The target was an anti-sigma factor antagonist from Actinacidiphila alni. Its site was a largely helical surface with adjoining loops, where hydrophobic side chains lay beside polar ones, and the binder was a nanobody.

Target sequence: MSDHTLTVSSQPHALGATVIGVRGELDQHTAPQLHDALADAPFTPGGRVILDLAALHYCDSTGITALIAAYQLADRSGARLTLAGPREDLMRLFSVLGIDQLFVVQPTVEEAVASEGHH

Starting nanobody: QVQLVESGGGSVQAGGSLRLSCAASGSGFSIILMGWYRQAPGKQRELVAAITGDGISLYADFVKGRFTISRDNAKNTVYLQMNSLKPEDTAVYYCKAVITGDDDPDELYRYWGQGTQVTVSS

Backbone model:
């Protein structure tokens, strides 16, 4: 129960990307913290936003909805969203929902910064 | 048990419009996501659009603003407004719902509609 903790950080990275680190548990109680961070993130035409999910250890259906909101922001704004390091159980949840092909996924932040960076 | 009732398919000329609806009937569940997938002959079923229980919409790239998904929360019904239809939109359109039971919110259940034909002639 004390596990309903989420830490969200935002840091600029090389090549103009912004990395949003999402650590801990993403659920009904913590999703507002991610929503707040997304509202402040640079979802602008040509912008690059990376969600670093390597330390996200729990994500339920409410948490998935918050990740879908991030996708929607990127899509509407013309920004690029990449998910870095999602765990296998999160990828299975995407597959059950039938949305796994909507997300660009890379194993690490460094690969996310380097990939899709054509020009 | 959840049942999906689809309606609104049919035939139109290119450039025309259709509106699909899908109602989820039953009780004791919460909608996580509802949406529309399509399958043309010889192709795999592909996502068209989906909407979450709290109203966040998703669209496949080929939609390009031509389709709008919406929901009526009171009726557990989603609608797909399809405008500027092209012959390549011809397919069977399937409603999908992903739900949780009120008694086990961590368990996800997937339901598919029977499909409705959309035919767009040039």
């Amino acid at each position: 129960m004390s596990d309903h903790t989420l830490t969200v950080s935002s840091q600029p990275h090389a090549l103009g990307a912004t990395v949003i680190g999402v650590r801990g548990e993403l659920d009904q109680h913590t999703a507002p913290q991610l929503h707040d961070a997304l509202a402040d993130a640079p979802f602008t035409p040509g912008g690059r936003v990376i969600l670093d999910l390597a330390a996200l250890h729990y994500c339920d259906s409410t948490g998935i909805t918050a990740l879908i909101a991030a996708y929607q922001l990127a899509d509407r704004s013309g920004a690029r969203l990449t998910l870095a390091g999602p765990r296998e159980d999160l990828m299975r949840l995407f597959s059950v929902l039938g949305i796994d092909q909507l997300f660009v996924v890379q194993p690490t932040v460094e690969e996310a910064v380097a990939s899709e960076g054509h020009h | 048990q959840v049942q999906l009732v689809e309606s609104g398919g049919g035939s139109v000329q290119a450039g025309g419009s259709l509106r699909l609806s899908c109602a989820a009937s039953g009780s004791g569940f919460s909608i996580i996501l509802m949406g529309w997938y399509r399958q043309a002959p010889g192709k795999q079923r592909e996502l068209v659009a989906a909407i979450t229980g709290d109203g966040i919409s998703l669209y496949a790239d080929f939609v390009k603003g031509r389709f709008t998904i919406s929901r009526d929360n009171a009726k557990n019904t989603v609608y797909l407004q399809m405008n500027s239809l092209k012959p390549e939109d011809t397919a069977v359109y399937y409603c999908k719902a992903v739900i949780t039971g009120d008694d086990d919110p961590d368990e996800l259940y997937r339901y598919w509609g029977q499909g409705t034909q959309v035919t767009v002639s040039s």

All structures and binding outcomes here were computed, and none was measured. Residues are numbered sequentially along each chain, not by an antibody scheme.

At the start, the nanobody's CDR2 lay across target Ile68, Ala69, Tyr71, Gln72 and Leu102, its CDR3 covered target Val96 and Leu97, and its CDR1 touched target Ser61. From the framework, binder Tyr37 hydrogen-bonded to the backbone of target Gly98, and binder Leu47 met target Leu102. Each mutant was built on and compared with the best design so far, called the template.

For Val98Tyr, the predicted binding outlook was negative. In the template, this CDR3 valine rested against target Leu97, whereas the mutant could not be placed reliably on the target. A large aromatic ring may not have fitted a space suited to a small aliphatic side chain.

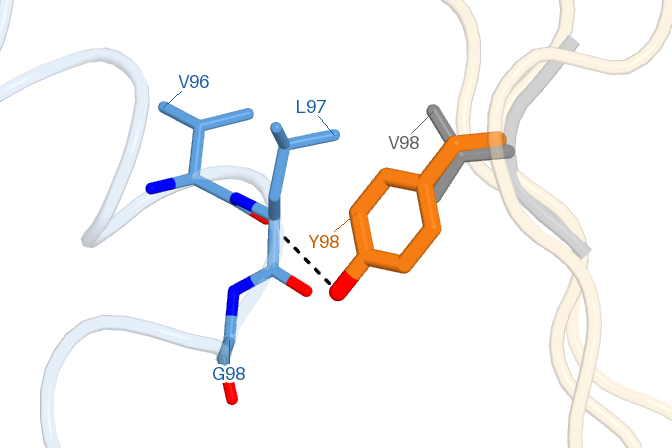
Val98Tyr is shown near target Val96, Leu97 and Gly98, with the old side chain gray, the new one orange and target residues blue. The close-ups each come from a single predicted structure, whose polar contacts are dashed; the description keeps to bonds found in a majority of the models.

Taken as a pair, Ile32Val/Ile56Tyr appeared to favor binding in the model, and it became the template. Binder Val32 in CDR1 touched target Ser61 just as isoleucine had. In CDR2, Tyr56 kept the contacts with target Ala69 and Gln72, gave up Ile68, and reached His35 and Thr65. Binder Leu33 also came against target Leu97, and binder Asp54 against target Thr65. The broad tyrosine ring plausibly suited this partly polar surface, although the pair did not separate its effect from that of Val32.

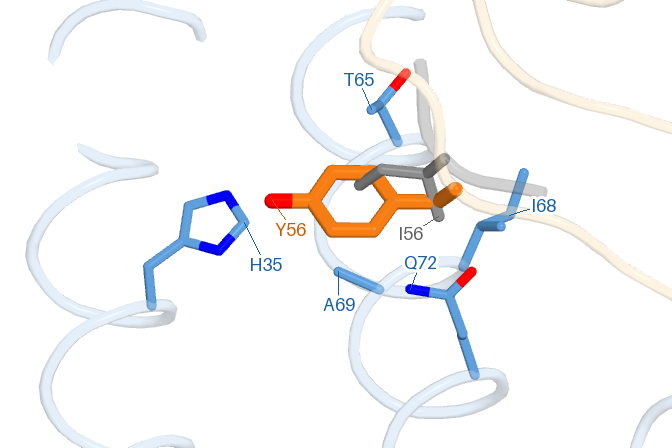
Ile56Tyr is shown with target His35, Thr65, Ile68, Ala69 and Gln72.

Introducing Leu33Asn brought a steep decline in predicted binding. The CDR1 leucine had made a hydrophobic contact with target Leu97, and with asparagine no dependable binding mode emerged. An amide is costly to bury without hydrogen-bond partners, which may explain the loss.

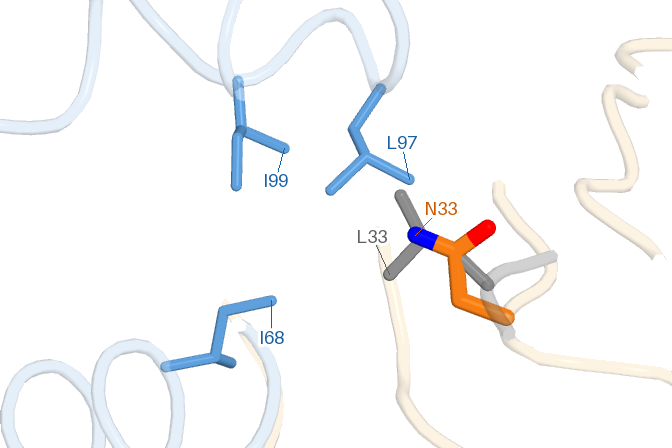
Leu33Asn is overlaid on the template's pose beside target Ile68, Leu97 and Ile99.

Arg110Glu, modelled against the target, showed essentially no change from the template and was not kept. The CDR3 arginine had leaned on target Val96, which the shorter glutamate only grazed. Tolerance of a charge reversal suggested that neither the positive charge nor this contact contributed much.

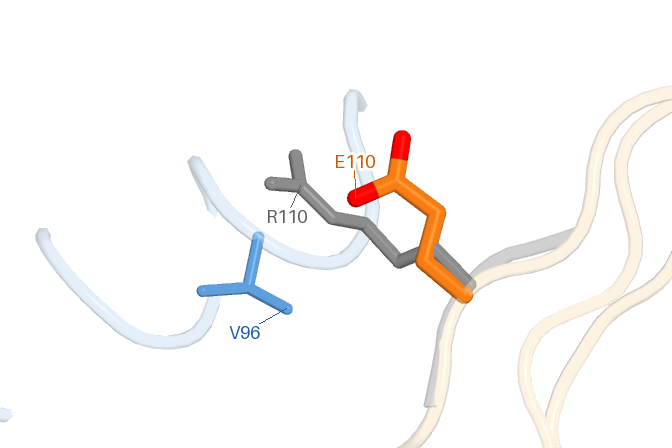
Arg110Glu is shown with target Val96.

The computed outlook for Tyr59Lys/Leu108Arg was strongly negative. Binder Tyr59 had hydrogen-bonded through its backbone to target Tyr71, and binder Leu108 had sat against target Leu93 and Val96. The mutant's position on the target was uncertain. Putting a charge against that hydrophobic patch was one plausible cause, but either substitution could have been responsible.

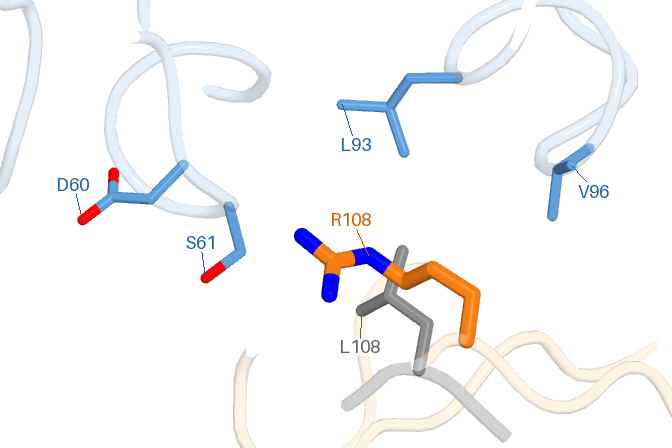
Leu108Arg is shown with target Asp60, Ser61, Leu93 and Val96.

Taken together, Leu58Ser/Arg110Lys appeared to disfavor modelled binding heavily. Leu58 in CDR2 had nestled among target Ile68, Tyr71, Ile99 and Leu102. Serine reached only Tyr71 and Leu102, and binder Leu33 also came away from target Leu97. Binder Lys110 preserved the contact with target Val96, so the loss of hydrophobic bulk at position 58 was the likelier explanation, though it was not tested alone.

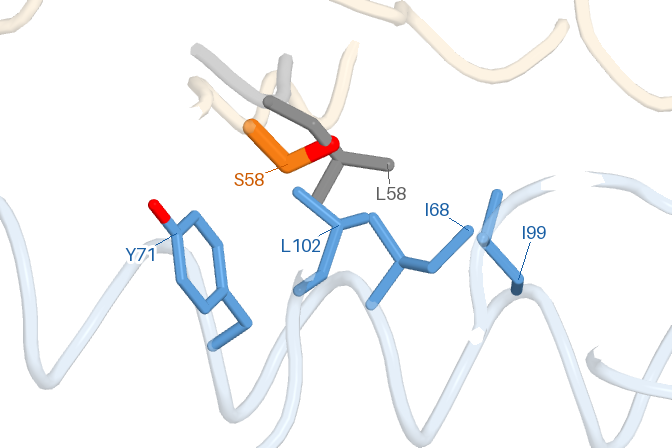
Leu58Ser is shown with target Ile68, Tyr71, Ile99 and Leu102.

Introducing Tyr56His gave a decline in expected binding. Histidine stayed against target Ala69 and Gln72 and added a hydrogen bond to the latter, but it no longer reached target His35 or Thr65. Binder Asp54 lost Thr65 as well. The new bond apparently did not repay the surface left uncovered by the smaller ring.

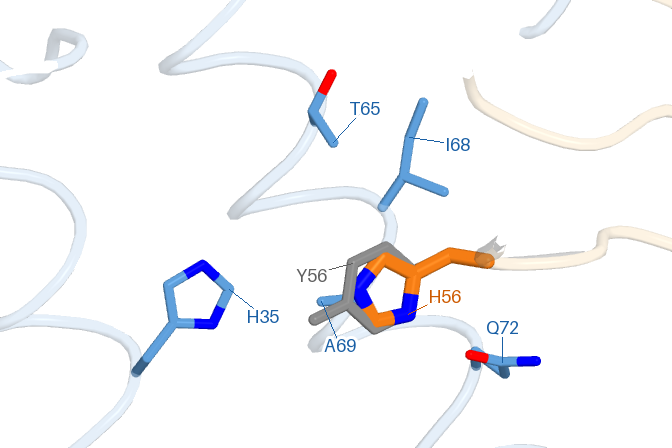
Tyr56His is shown with target His35, Thr65, Ile68, Ala69 and Gln72.

Tyr56Leu registered as a predicted regression from the template. Leucine touched target Thr65, Ile68, Ala69 and Gln72, in effect trading His35 for Ile68. Meanwhile binder Thr52 lost its contact with target Ile68, and binder Ser57 lost a hydrogen bond to target Gln72. Together with the histidine result, this suggested that tyrosine's reach and shape mattered more than aromatic or hydrophobic character alone.

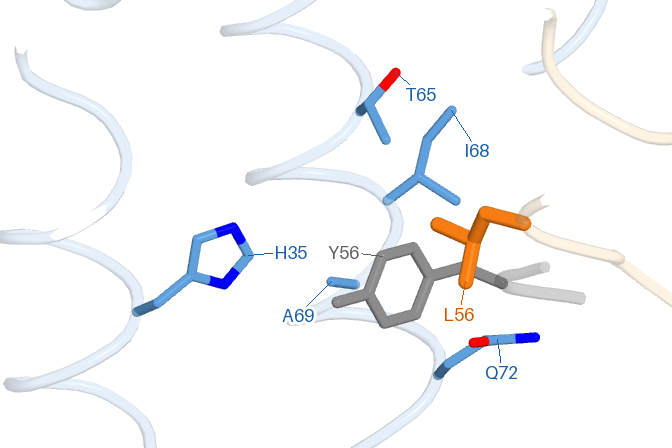
Tyr56Leu is shown with target His35, Thr65, Ile68, Ala69 and Gln72.

For Tyr56His/Val98Ile/Asp106Val, the modelled outlook was sharply negative. The substitutions shrank the ring that had reached target His35 and Thr65, enlarged the side chain on target Leu97, and removed a binder negative charge close to target Asp60. No trustworthy complex resulted, so any relief of charge repulsion could not be judged. Histidine had already been unfavorable alone, but the larger loss could not be assigned to any one substitution.

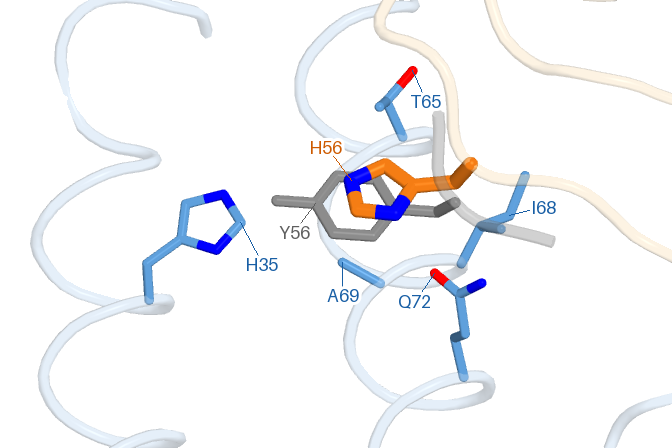
Tyr56His from the triple mutant is shown with target His35, Thr65, Ile68, Ala69 and Gln72.

Taken as a set, Val32Gln/Ser57Ile/Pro105Thr was predicted to disfavor binding greatly. Binder Val32 had touched target Ser61, which binder Pro105 merely brushed, while binder Ser57 had hydrogen-bonded to target Gln72 through both backbone and side chain. Isoleucine has no hydroxyl for such a bond, and replacing proline may have loosened CDR3. With no reliable placement of the mutant, the cause stayed unresolved.

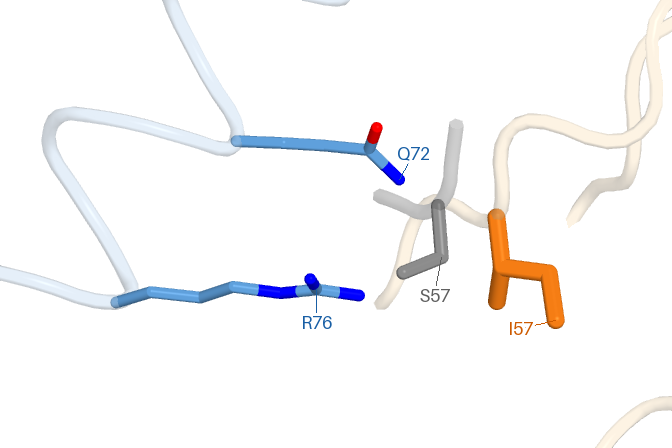
Ser57Ile is shown with target Gln72 and Arg76.

Introducing Ser57Gln/Leu58Ile/Arg110Lys yielded an improvement in predicted binding, and all three substitutions were carried forward. Binder Gln57 kept the backbone hydrogen bond to target Gln72, while its longer side chain bonded to target Arg76 instead. Binder Ile58 held target Ile68, Tyr71 and Leu102 but let go of Ile99, and binder Lys110 remained on target Val96. The bond to Arg76 was a plausible source of the gain, though not an isolated one. The presence of Lys110 here also reinforced the suspicion that serine had caused the earlier loss with Leu58Ser/Arg110Lys.

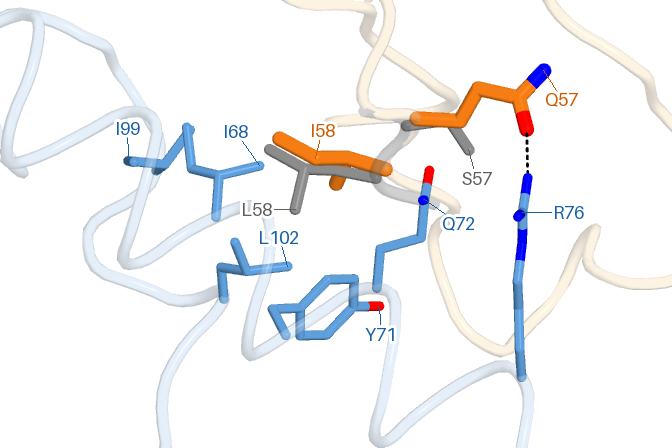
Leu58Ile and Ser57Gln are shown with target Ile68, Tyr71, Gln72, Arg76, Ile99 and Leu102.

Thr100Glu, computed against the target, was an improvement on the template and replaced it. The CDR3 threonine had made no consistent contact, whereas glutamate hydrogen-bonded to target Ser61. Binder Lys96 also gained a hydrogen bond to the backbone of target Leu97, while binder Val32 lost a contact with that leucine. The longer side chain probably helped by bringing an acceptor within reach of the serine.

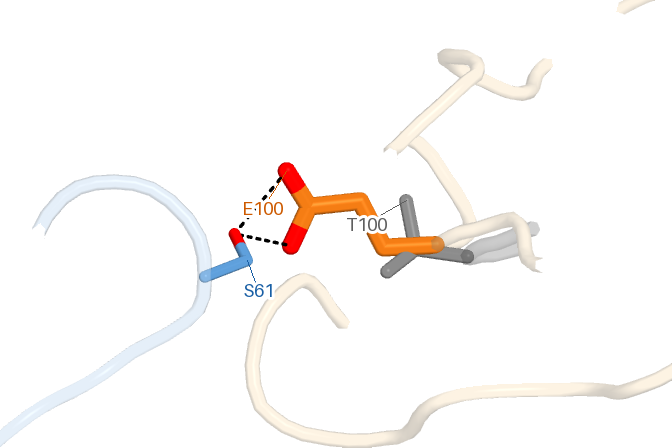
Thr100Glu is shown with target Ser61.

The predicted outlook for Thr52Val/Asp54Asn/Tyr59Lys was strongly negative. In the template, binder Thr52 lay against target Thr65 and Ile68, binder Asp54 touched Thr65, and the backbone of binder Tyr59 bonded to target Tyr71. The mutant had no well-defined binding mode. Valine and asparagine roughly preserved size while removing a hydroxyl and a charge. Tyr59Lys had now appeared in two large losses, which made it suspect, but it was never tried alone.

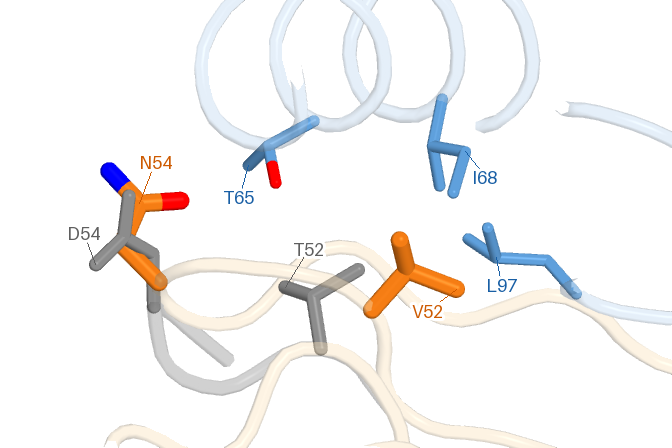
Thr52Val and Asp54Asn are overlaid on the template's pose beside target Thr65, Ile68 and Leu97.

Taken on its own, Gly55Ala appeared to disfavor computed binding. The CDR2 glycine had only skimmed target Gln72, and alanine made no lasting contact. Elsewhere, binder Thr52 lost target Thr65, and binder Ile58 and Tyr59 both lost target Tyr71. Regained contacts of binder Val32 with target Leu97 and binder Leu108 with target Leu93 did not compensate. Glycine allows backbone angles that alanine resists, so the methyl group may have reshaped the loop.

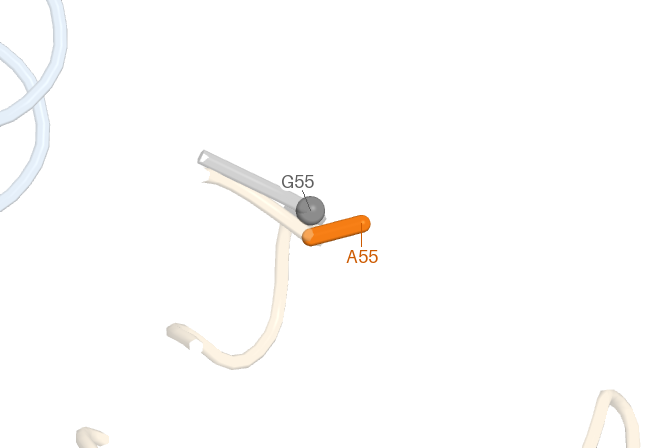
Gly55Ala is shown with no target residue near enough to be drawn.

Introducing Val32Ile produced no appreciable shift in predicted binding, and valine was retained. Both side chains rested on target Ser61. Because this restored the starting residue without evident cost, it suggested that the earlier gain from Ile32Val/Ile56Tyr had come mainly from the tyrosine.

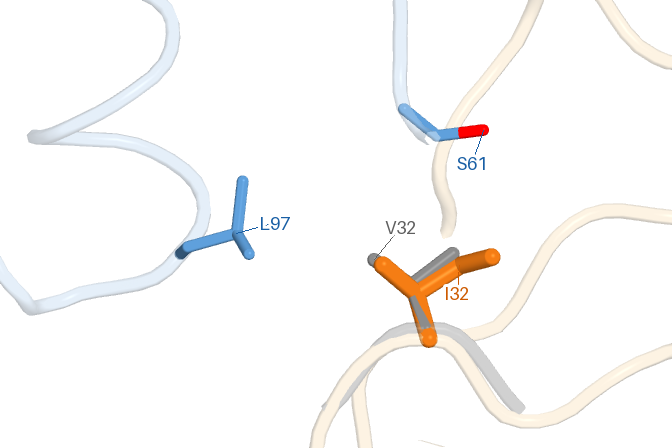
Val32Ile is shown with target Ser61 and Leu97.

The best design overall was Ile32Val/Ile56Tyr/Ser57Gln/Leu58Ile/Thr100Glu/Arg110Lys. It was predicted to bind far better than the starting nanobody, and its interface was modelled with confidence.

Final nanobody: QVQLVESGGGSVQAGGSLRLSCAASGSGFSIVLMGWYRQAPGKQRELVAAITGDGYQIYADFVKGRFTISRDNAKNTVYLQMNSLKPEDTAVYYCKAVIEGDDDPDELYKYWGQGTQVTVSS

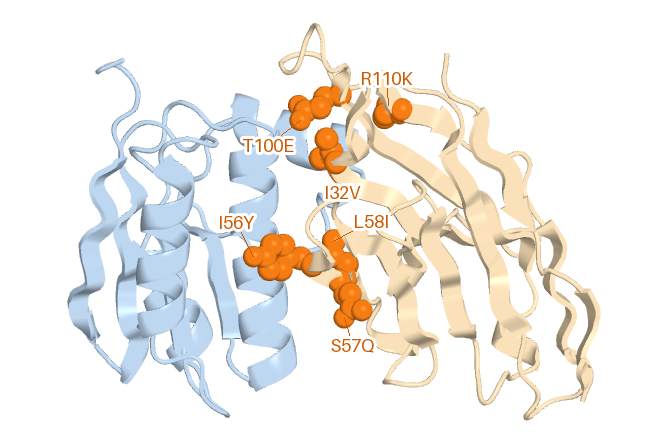
The final complex is shown with the target pale blue, the binder pale orange and the side chains that differ from the start as orange spheres.

Overall, the predictions favored a binder with aliphatic side chains on the target's hydrophobic surface: Leu33 and Val98 on target Leu97, and isoleucine or leucine at position 58 among target Ile68, Tyr71 and Leu102. Around these they favored side chains with reach, namely Tyr56 extending to target His35 and Thr65, Glu100 bonding to target Ser61 and, less certainly, Gln57 bonding to target Arg76. The best design also kept Leu108 on target Val96, hydrogen bonds from Tyr37 and Lys96 to the target backbone, and Gly55 in CDR2. Binder position 32 accepted valine or isoleucine, and position 110 tolerated either charge. The predictions argued against asparagine at binder position 33, tyrosine at 98, histidine or leucine at 56, and alanine at 55. On the weaker evidence of combined substitutions, they also counselled caution with serine at 58, lysine at 59 and arginine at 108.